User: The target is the oxygen regulatory protein NreC from Acidithrix: MIRILIIDDEREVIESIEVLISSRDDMKVVGSLQNVHGVISYIEALRRDVVLMNISMPGLSGVETTKQIKDHFVGAPEIVILTTFDLNQMVLSALHAGAQGFILKSDPPQDLYSAIITAHRGDALISPKMLRNLVTSLTAKQSQKLHVEVLSSKCSSRELDILKLVVHGLANADIASLLYISKNTIRSHVAHLHDRLTVKSRAALVAKGGELVE

The starting minibinder is: MSRRRKRYRRLFRRLLRIFRKAMAGNFDEAIKDLKELIEEVKKISSGEDGEIFVEKAEEMLVEIERYKKGKGTKEDLVYAAYIAMMAFLRIRRQ

Modelled complex:
Amino acid sequence: MIRILIIDDEREVIESIEVLISSRDDMKVVGSLQNVHGVISYIEALRRDVVLMNISMPGLSGVETTKQIKDHFVGAPEIVILTTFDLNQMVLSALHAGAQGFILKSDPPQDLYSAIITAHRGDALISPKMLRNLVTSLTAKQSQKLHVEVLSSKCSSRELDILKLVVHGLANADIASLLYISKNTIRSHVAHLHDRLTVKSRAALVAKGGELVE
Amino acid sequence: MSRRRKRYRRLFRRLLRIFRKAMAGNFDEAIKDLKELIEEVKKISSGEDGEIFVEKAEEMLVEIERYKKGKGTKEDLVYAAYIAMMAFLRIRRQ
């Protein structure tokens, strides 16, 4: 019986994952948290084998939380990251922090079961889609340098960091949390990016930014 | 925070109750409730994400009927329900 802790800021996502796991006799959800405050104390008190963790949560990222858990515990729980978006930079950082698996919430449910089982065995699983994205990201760094040079004549280095996160699908609140700046400051930077890139919607900013940074 | 967000939270909980009814063997009630939920979502969401939800909820209906008839598995029904729930949550984020 694999004991699972879910960490995700959306209650309905937690409930959907609980539904998915309920079909299995070899795994059980033993707890859930909607934020990472007190996560270490909760893990100390709870019998669990695998943590399913959202990578983009307000206040503290799943990457930083993974590092804290792995640094704090001898024999730390195995950690599988669940994400809405393929965040290539965060995938690499989470692997360095000790995460055992990465899957998209939109992936087939069998991928989640396999990631849990694989992590419980002490092995790592990265979905083929996320692996391809990671490899593509690494091989595209030369092209990205050229585009960043053009962008740096139009945008601050902070605004380029923000643009990369917008392109990867993070909301302003998530970006504010990740970069430790106010939501109003993010709004100002995003408004400036709209102006500098001559776009009028967030969807257009994502599309044009994606061409420039990828 | 809004009237829209409260409405979608209520509809999600209804979808979850429908799944629980089906798993408890209350198939006819679950089917009726799911058909009603699909029609309600059609009235309030007509974009691409709404159409995707309707498609996935109709697949969930099929799996409830298959499970009722002993032709489907518990795993198939759970899969269809999870996918319908994920599609529903995309609508809410709009």
């Amino acid at each position: 019986m694999i004991r699972i802790l879910i960490i995700d800021d959306e209650r309905e996502v937690i409930e959907s994952i609980e539904v998915l796991i309920s079909s299995r006799d070899d795994m059980k959800v033993v707890g859930s948290l909607q934020n990472v405050h007190g996560v270490i104390s909760y893990i100390e008190a709870l019998r669990r084998d695998v943590v399913l963790m959202n990578i983009s949560m307000p206040g503290l990222s799943g990457v930083e939380t993974t590092k804290q858990i792995k640094d704090h515990f001898v024999g730390a729980p195995e950690i599988v990251i669940l994400t809405t978006f393929d965040l290539n930079q965060m995938v690499l950082s989470a692997l360095h922090a000790g995460a055992q698996g990465f899957i998209l919430k939109s992936d087939p449910p069998q991928d989640l079961y396999s990631a849990i089982i694989t992590a419980h065995r002490g092995d790592a699983l990265i979905s083929p889609k996320m692996l391809r994205n990671l490899v593509t990201s690494l091989t595209a760094k030369q092209s990205q340098k050229l585009h960043v040079e053009v962008l740096s004549s139009k945008c601050s280095s902070r605004e380029l960091d923000i643009l990369k996160l917008v392109v990867h699908g993070l909301a302003n609140a998530d970006i504010a949390s990740l970069l430790y700046i106010s939501k109003n400051t993010i709004r100002s930077h995003v408004a400036h990016l709209h102006d500098r890139l001559t776009v009028k919607s967030r969807a257009a900013l994502v599309a044009k930014g994606g061409e420039l940074v990828e | 925070m809004s009237r829209r967000r409260k409405r979608y939270r209520r509809l999600f909980r209804r979808l979850l109750r429908i799944f629980r009814k089906a798993m408890a063997g209350n198939f006819d009630e679950a089917i009726k409730d799911l058909k009603e939920l699909i029609e309600e979502v059609k009235k309030i969401s007509s974009g691409e994400d709404g159409e995707i939800f309707v498609e996935k909820a109709e697949e969930m209906l099929v799996e409830i009927e298959r499970y009722k008839k002993g032709k489907g598995t518990k795993e198939d029904l759970v899969y269809a329900a999870y996918i319908a729930m994920m599609a529903f949550l995309r609508i809410r984020r709009q």

Model: All structures and effects described here are computed rather than measured, and come from comparing predicted complexes.

User: What does M85K/R92Q do to the binder?

Model: Predicted affinity decreases sharply. In helix 4, Met85 packs against the target's Ser16 and Val19, while Arg92 forms salt bridges with its Glu10 and Glu12. The variant has no reliable modelled placement. Putting a charge beside a valine may be costly, but the two mutations cannot be separated.

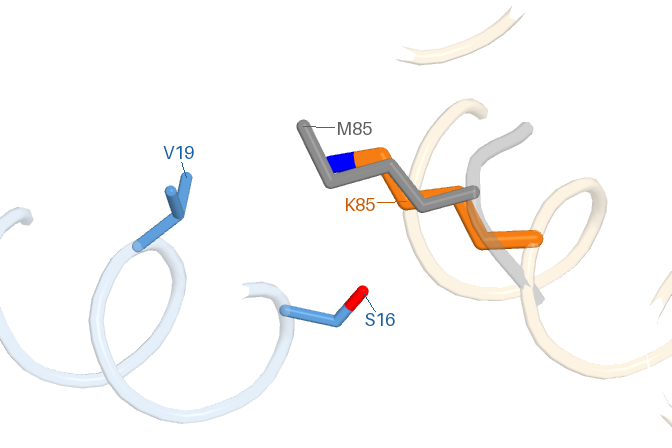
M85K near target Ser16 and Val19, with the old side chain gray, the new one orange and target residues blue. Each close-up shows one of several predicted models, with close polar atoms joined by dashes; the description keeps to bonds found in a majority of the models.

User: And R9E/F12V, in helix 1?

Model: This is predicted to impair binding severely, leaving the binder's position uncertain. Originally Arg9 pairs with the target's Glu12, and Phe12 lies against that same residue. Glutamate probably turns attraction into repulsion, while valine offers less packing surface.

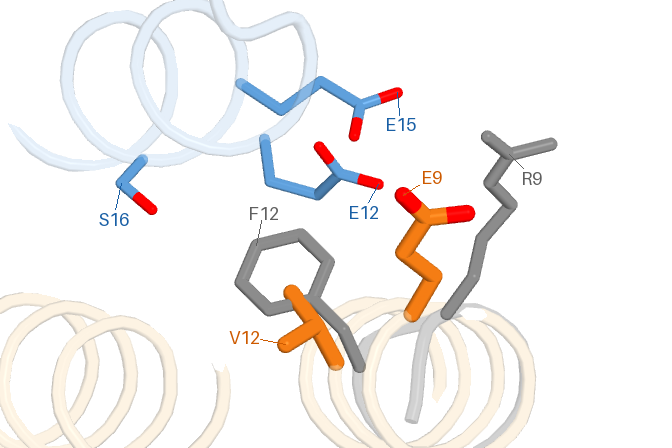
R9E/F12V laid onto the earlier pose, with target Glu12, Glu15 and Ser16.

User: How does R17E/R92L compare?

Model: It is predicted to be neutral, so the starting design remains the incumbent. Binder position 17 makes no steady target contact with either side chain. Leu92 gives up the arginine's salt bridges but packs against the target's Glu12, suggesting that a nonpolar contact can substitute here.

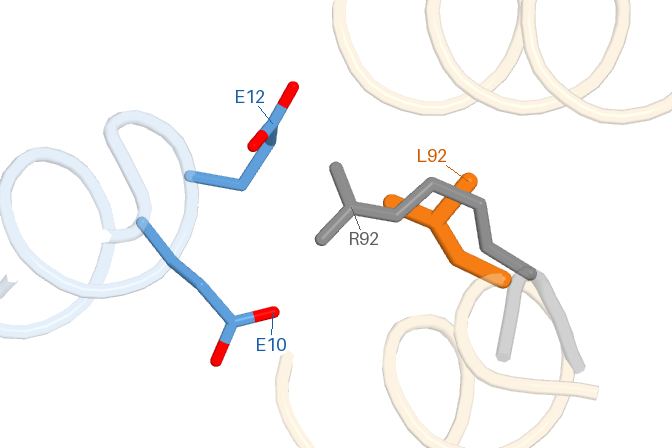
R92L beside target Glu10 and Glu12.

User: What about Y82R/R92F?

Model: It is expected to reduce affinity greatly. The binder's Tyr82 lies against target Ser16, Ile17, Leu20 and Pro109 and hydrogen-bonds to the Lys105 backbone. Arginine keeps that bond but loses Ser16 and Ile17, and binder Val78 also loses its contacts. Phe92 rests on target Glu12, as leucine did, so I suspect position 82, where arginine may fill a largely nonpolar site poorly.

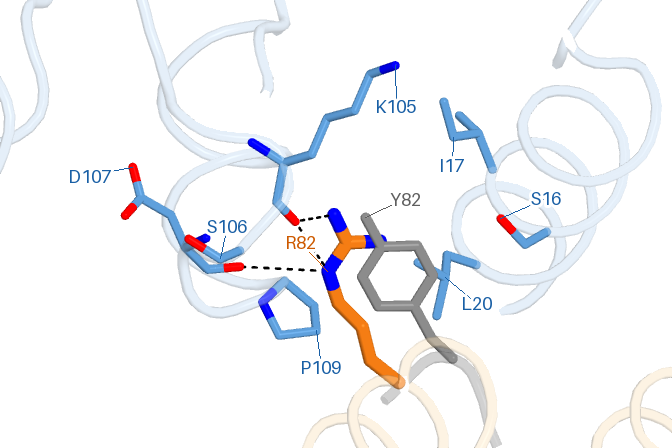
Y82R among target Ser16, Ile17, Leu20, Lys105 and Pro109.

User: What happens with F12H/M85T?

Model: Predicted affinity decreases steeply, and no dependable complex emerges. The binder's Phe12 ordinarily covers target Glu12, and its Met85 reaches Ser16 and Val19. Both replacements are smaller and more polar, which plausibly weakens packing from both helices.

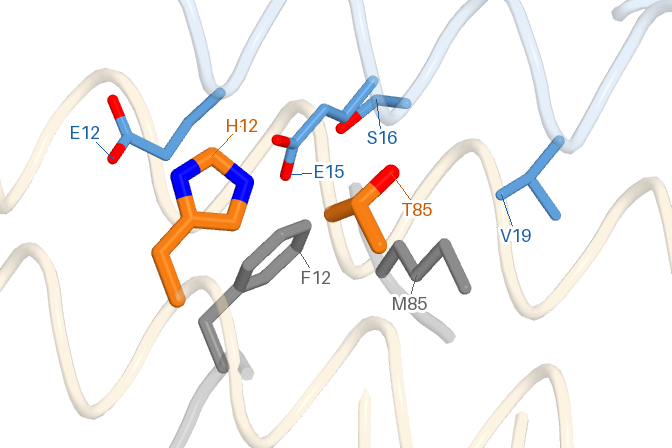
F12H/M85T with target Glu12, Glu15, Ser16 and Val19.

User: And F12E/Y82L?

Model: The pair is predicted to be strongly deleterious. With no trustworthy pose, I can only infer why: the binder's new glutamate would face target Glu12, and leucine lacks the ring and hydroxyl that Tyr82 presents to target Ile17, Leu20 and Lys105.

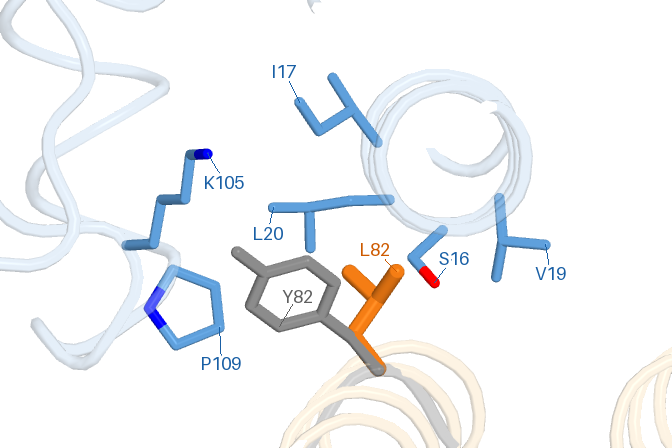
Y82L laid onto the earlier pose, near target Ser16, Ile17, Leu20 and Pro109.

User: How does F12T/L16N fare?

Model: A large decrease in affinity is predicted, without a well-defined binding mode. The binder's Phe12 and Leu16 pack on target Glu12 and Glu15. Glutamate has a nonpolar stem beneath its charge, which these small polar replacements probably cover less well.

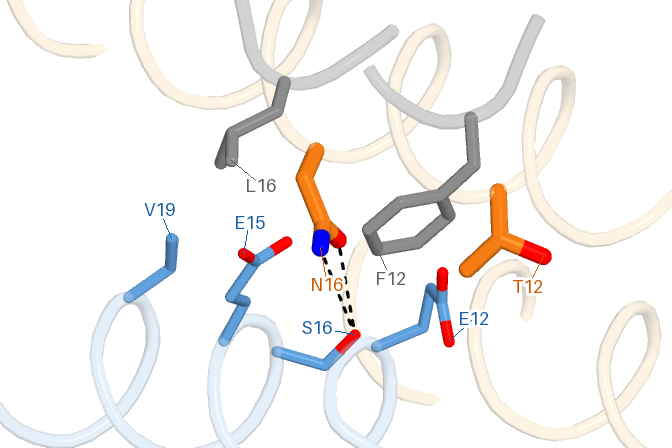
F12T/L16N facing target Glu12, Glu15, Ser16 and Val19.

User: What does L89R/R93E do?

Model: Predicted affinity is essentially unchanged, although the binder shifts. Its Leu89 touched target Glu12 and Val13; Arg89 keeps Val13 and takes over the Glu10 salt bridge from position 93, which disengages. Binder Arg5 also pairs with target Glu12. These gains may be offset by binder Arg89 and Arg9 approaching the target's positive Lys105 and Arg11, respectively.

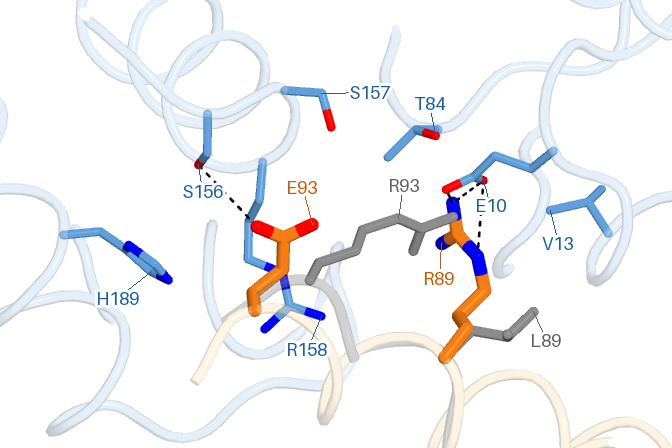
L89R/R93E, with the old binder laid onto the new pose, near target Glu10, Val13 and Thr84.

User: And L89F/R92G?

Model: This variant is predicted to impair binding substantially. The binder shifts, with Phe89 touching target Glu10 as well as Glu12 and Val13, while Gly92 loses the arginine's contacts altogether. The bulky ring may displace helix 4, or glycine may loosen it.

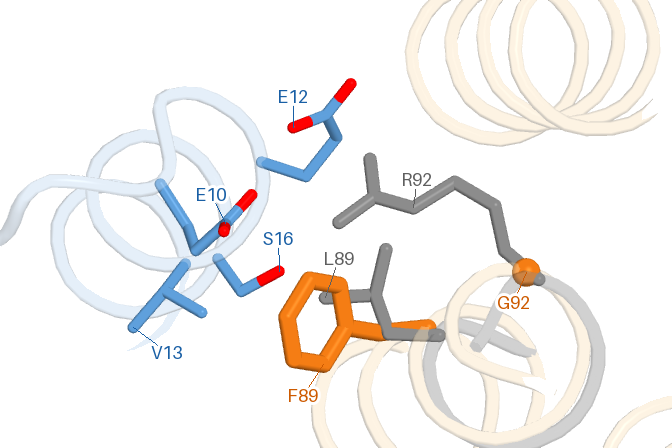
L89F/R92G near target Glu10, Glu12, Val13 and Ser16.

User: What about L16Y/Y82F?

Model: Predicted affinity decreases. Binder Tyr16 keeps target Glu15 and adds Val19. Phe82 retains target Ser16 and Leu20, but loses Ile17, Pro109 and the Lys105 backbone bond. The hydroxyl may help seat the ring, though the larger residue at 16 could also be responsible.

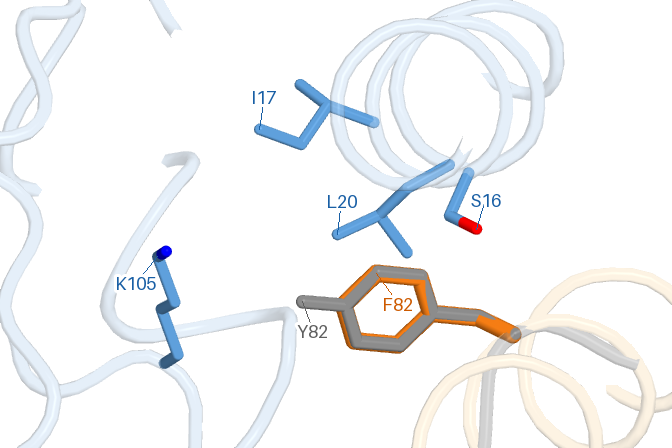
Y82F, with the old binder laid onto the new pose, beside target Ser16, Ile17, Leu20 and Lys105.

User: How does L89V/R92L compare?

Model: It is expected to enhance affinity and becomes the incumbent. Val89 keeps target Glu12 and Val13, while Leu92 trades salt bridges for packing on Glu12. Binder Met86 now reaches target Val13 and Ser16, and binder Tyr79 reaches Gln110, although Tyr82 loses its backbone hydrogen bond. Since R92L appeared in a neutral pair, the smaller valine may be what lets helix 4 settle, but it is not tested alone.

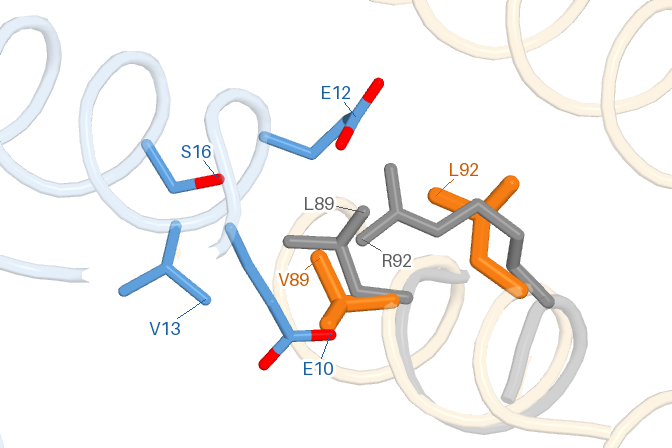
L89V/R92L, with the old binder laid onto the new pose, near target Glu10, Glu12, Val13 and Ser16.

User: What does F19D/V89H do to this incumbent?

Model: It is predicted to be highly deleterious. Phe19 packed against the target's Val19, which aspartate only grazes. His89 keeps target Val13, exchanges Glu12 for Glu10 and hydrogen-bonds to Thr84. The binder shifts, its Met85 leaving target Val19 and its Met86 leaving Ser16. The new polar contact apparently cannot replace that packing.

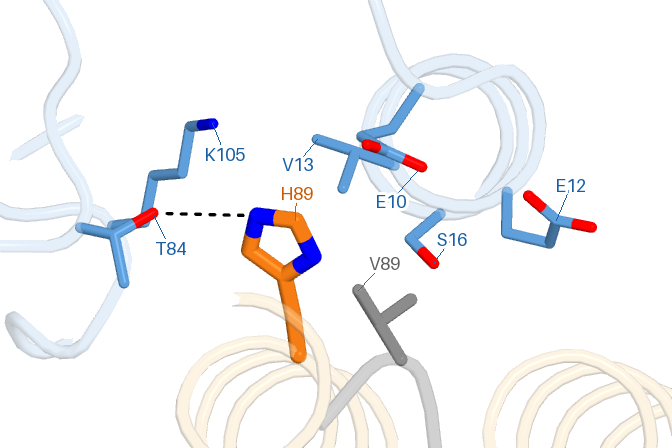
V89H near target Glu10, Val13, Thr84 and Lys105.

User: And E48Y/D49Y, in helix 3?

Model: No real change in affinity is predicted. Neither binder position touches the target consistently, before or after, so the added rings have nothing on it to pack against.

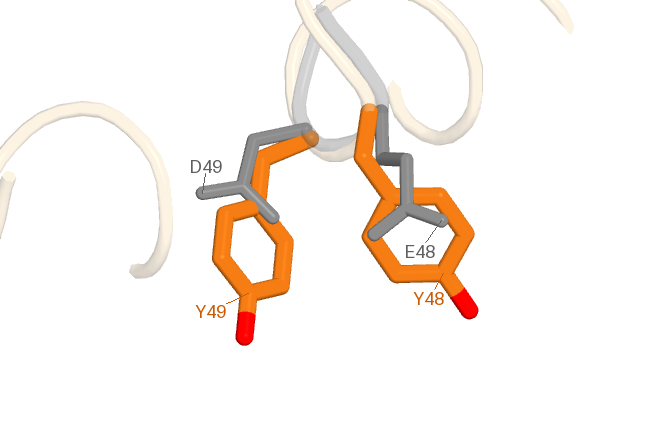
E48Y/D49Y, with the old binder laid onto the new pose and no target residue close enough to draw.

User: What about F19H/R93K?

Model: The predicted effect is neutral. His19 still packs on the target's Val19, suggesting that a more polar ring can serve. Lys93 has no steady contact, dropping both the arginine's salt bridge to target Glu10 and its unfavorable proximity to Lys105, changes that may cancel.

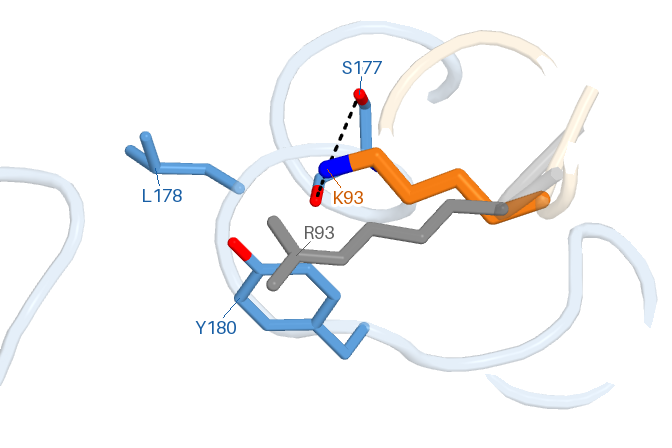
R93K, with the old binder laid onto the new pose, near target Ser177, Leu178 and Tyr180.

User: How does V78R/R90I fare?

Model: It is expected to reduce affinity. Arg78 preserves the valine's packing on target Val19, Leu20 and Ser23 and adds a hydrogen bond to the Val19 backbone, while position 90 stays out of contact. However, binder Phe12 loses target Glu15, and binder Met86 loses Ser16. The long, charged arginine may disturb the fit, though R90I could contribute.

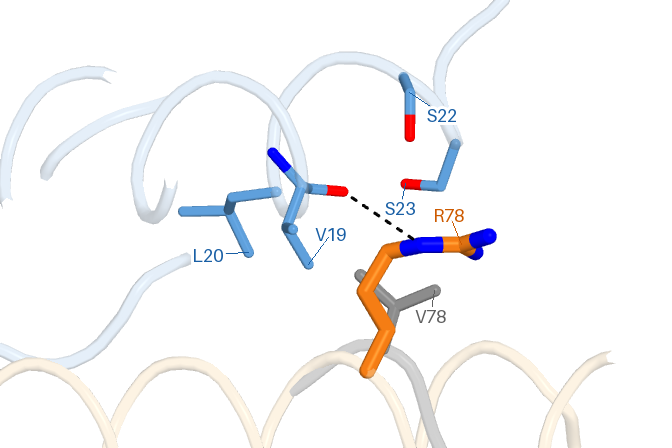
V78R against target Val19, Leu20, Ser22 and Ser23.

User: And Y79I/R93N?

Model: This is predicted to improve binding and replaces the incumbent. Binder Tyr79 touched target Leu20, Pro109, Gln110 and Tyr113, whereas isoleucine touches only Pro109. Asn93 hydrogen-bonds to target Glu10 in place of the salt bridge, with no positive charge near Lys105. Relieving that repulsion may help, but R93K also removed it in a neutral pair, so the contacts do not fully explain the gain.

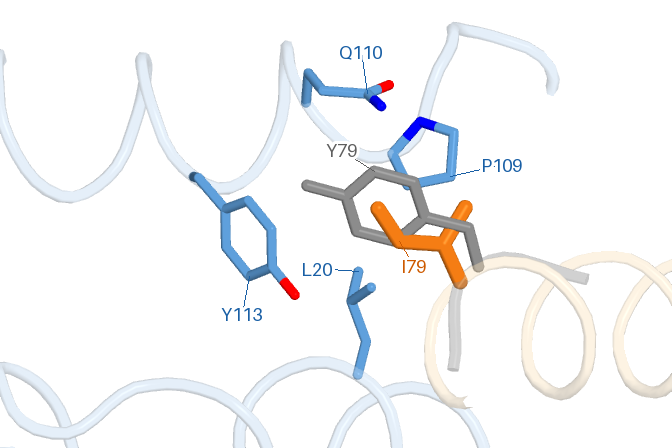
Y79I near target Leu20, Pro109, Gln110 and Tyr113.

User: Which design comes out best overall?

Model: The one carrying Y79I/L89V/R92L/R93N, which has a confidently modelled interface and higher predicted affinity than the start: MSRRRKRYRRLFRRLLRIFRKAMAGNFDEAIKDLKELIEEVKKISSGEDGEIFVEKAEEMLVEIERYKKGKGTKEDLVIAAYIAMMAFVRILNQ

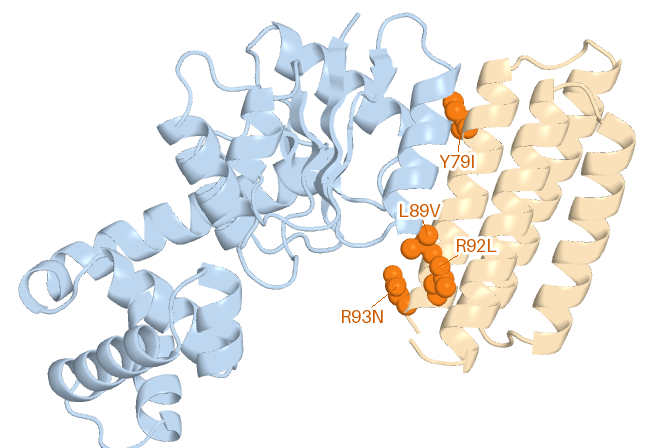
The whole final complex, with the target pale blue, the binder pale orange and side chains that differ from the start as orange spheres.

User: So what does this target want from a binder?

Model: The predictions favor largely nonpolar packing along the target helix from Glu12 to Ser23, extending to Pro109. On binder helix 4, they favor Tyr82 against target Ser16, Ile17, Leu20 and Pro109, supported by Val78, Ile79, Ile83, Met85 and Met86. Near the target's Glu10, Glu12 and Val13, the preferred combination is a compact Val89, a nonpolar Leu92 and an uncharged, hydrogen-bonding Asn93. On binder helix 1, they favor Arg9 pairing with target Glu12, Phe12 and Leu16 covering glutamate stems, and a ring at 19 against target Val19.

They disfavor variants that replace binder Phe12, Tyr82 or Met85, put acids opposite target Glu12 or Val19, or introduce a ring at 89 or arginine at 78. Because all mutations come in pairs, these individual preferences remain inferences.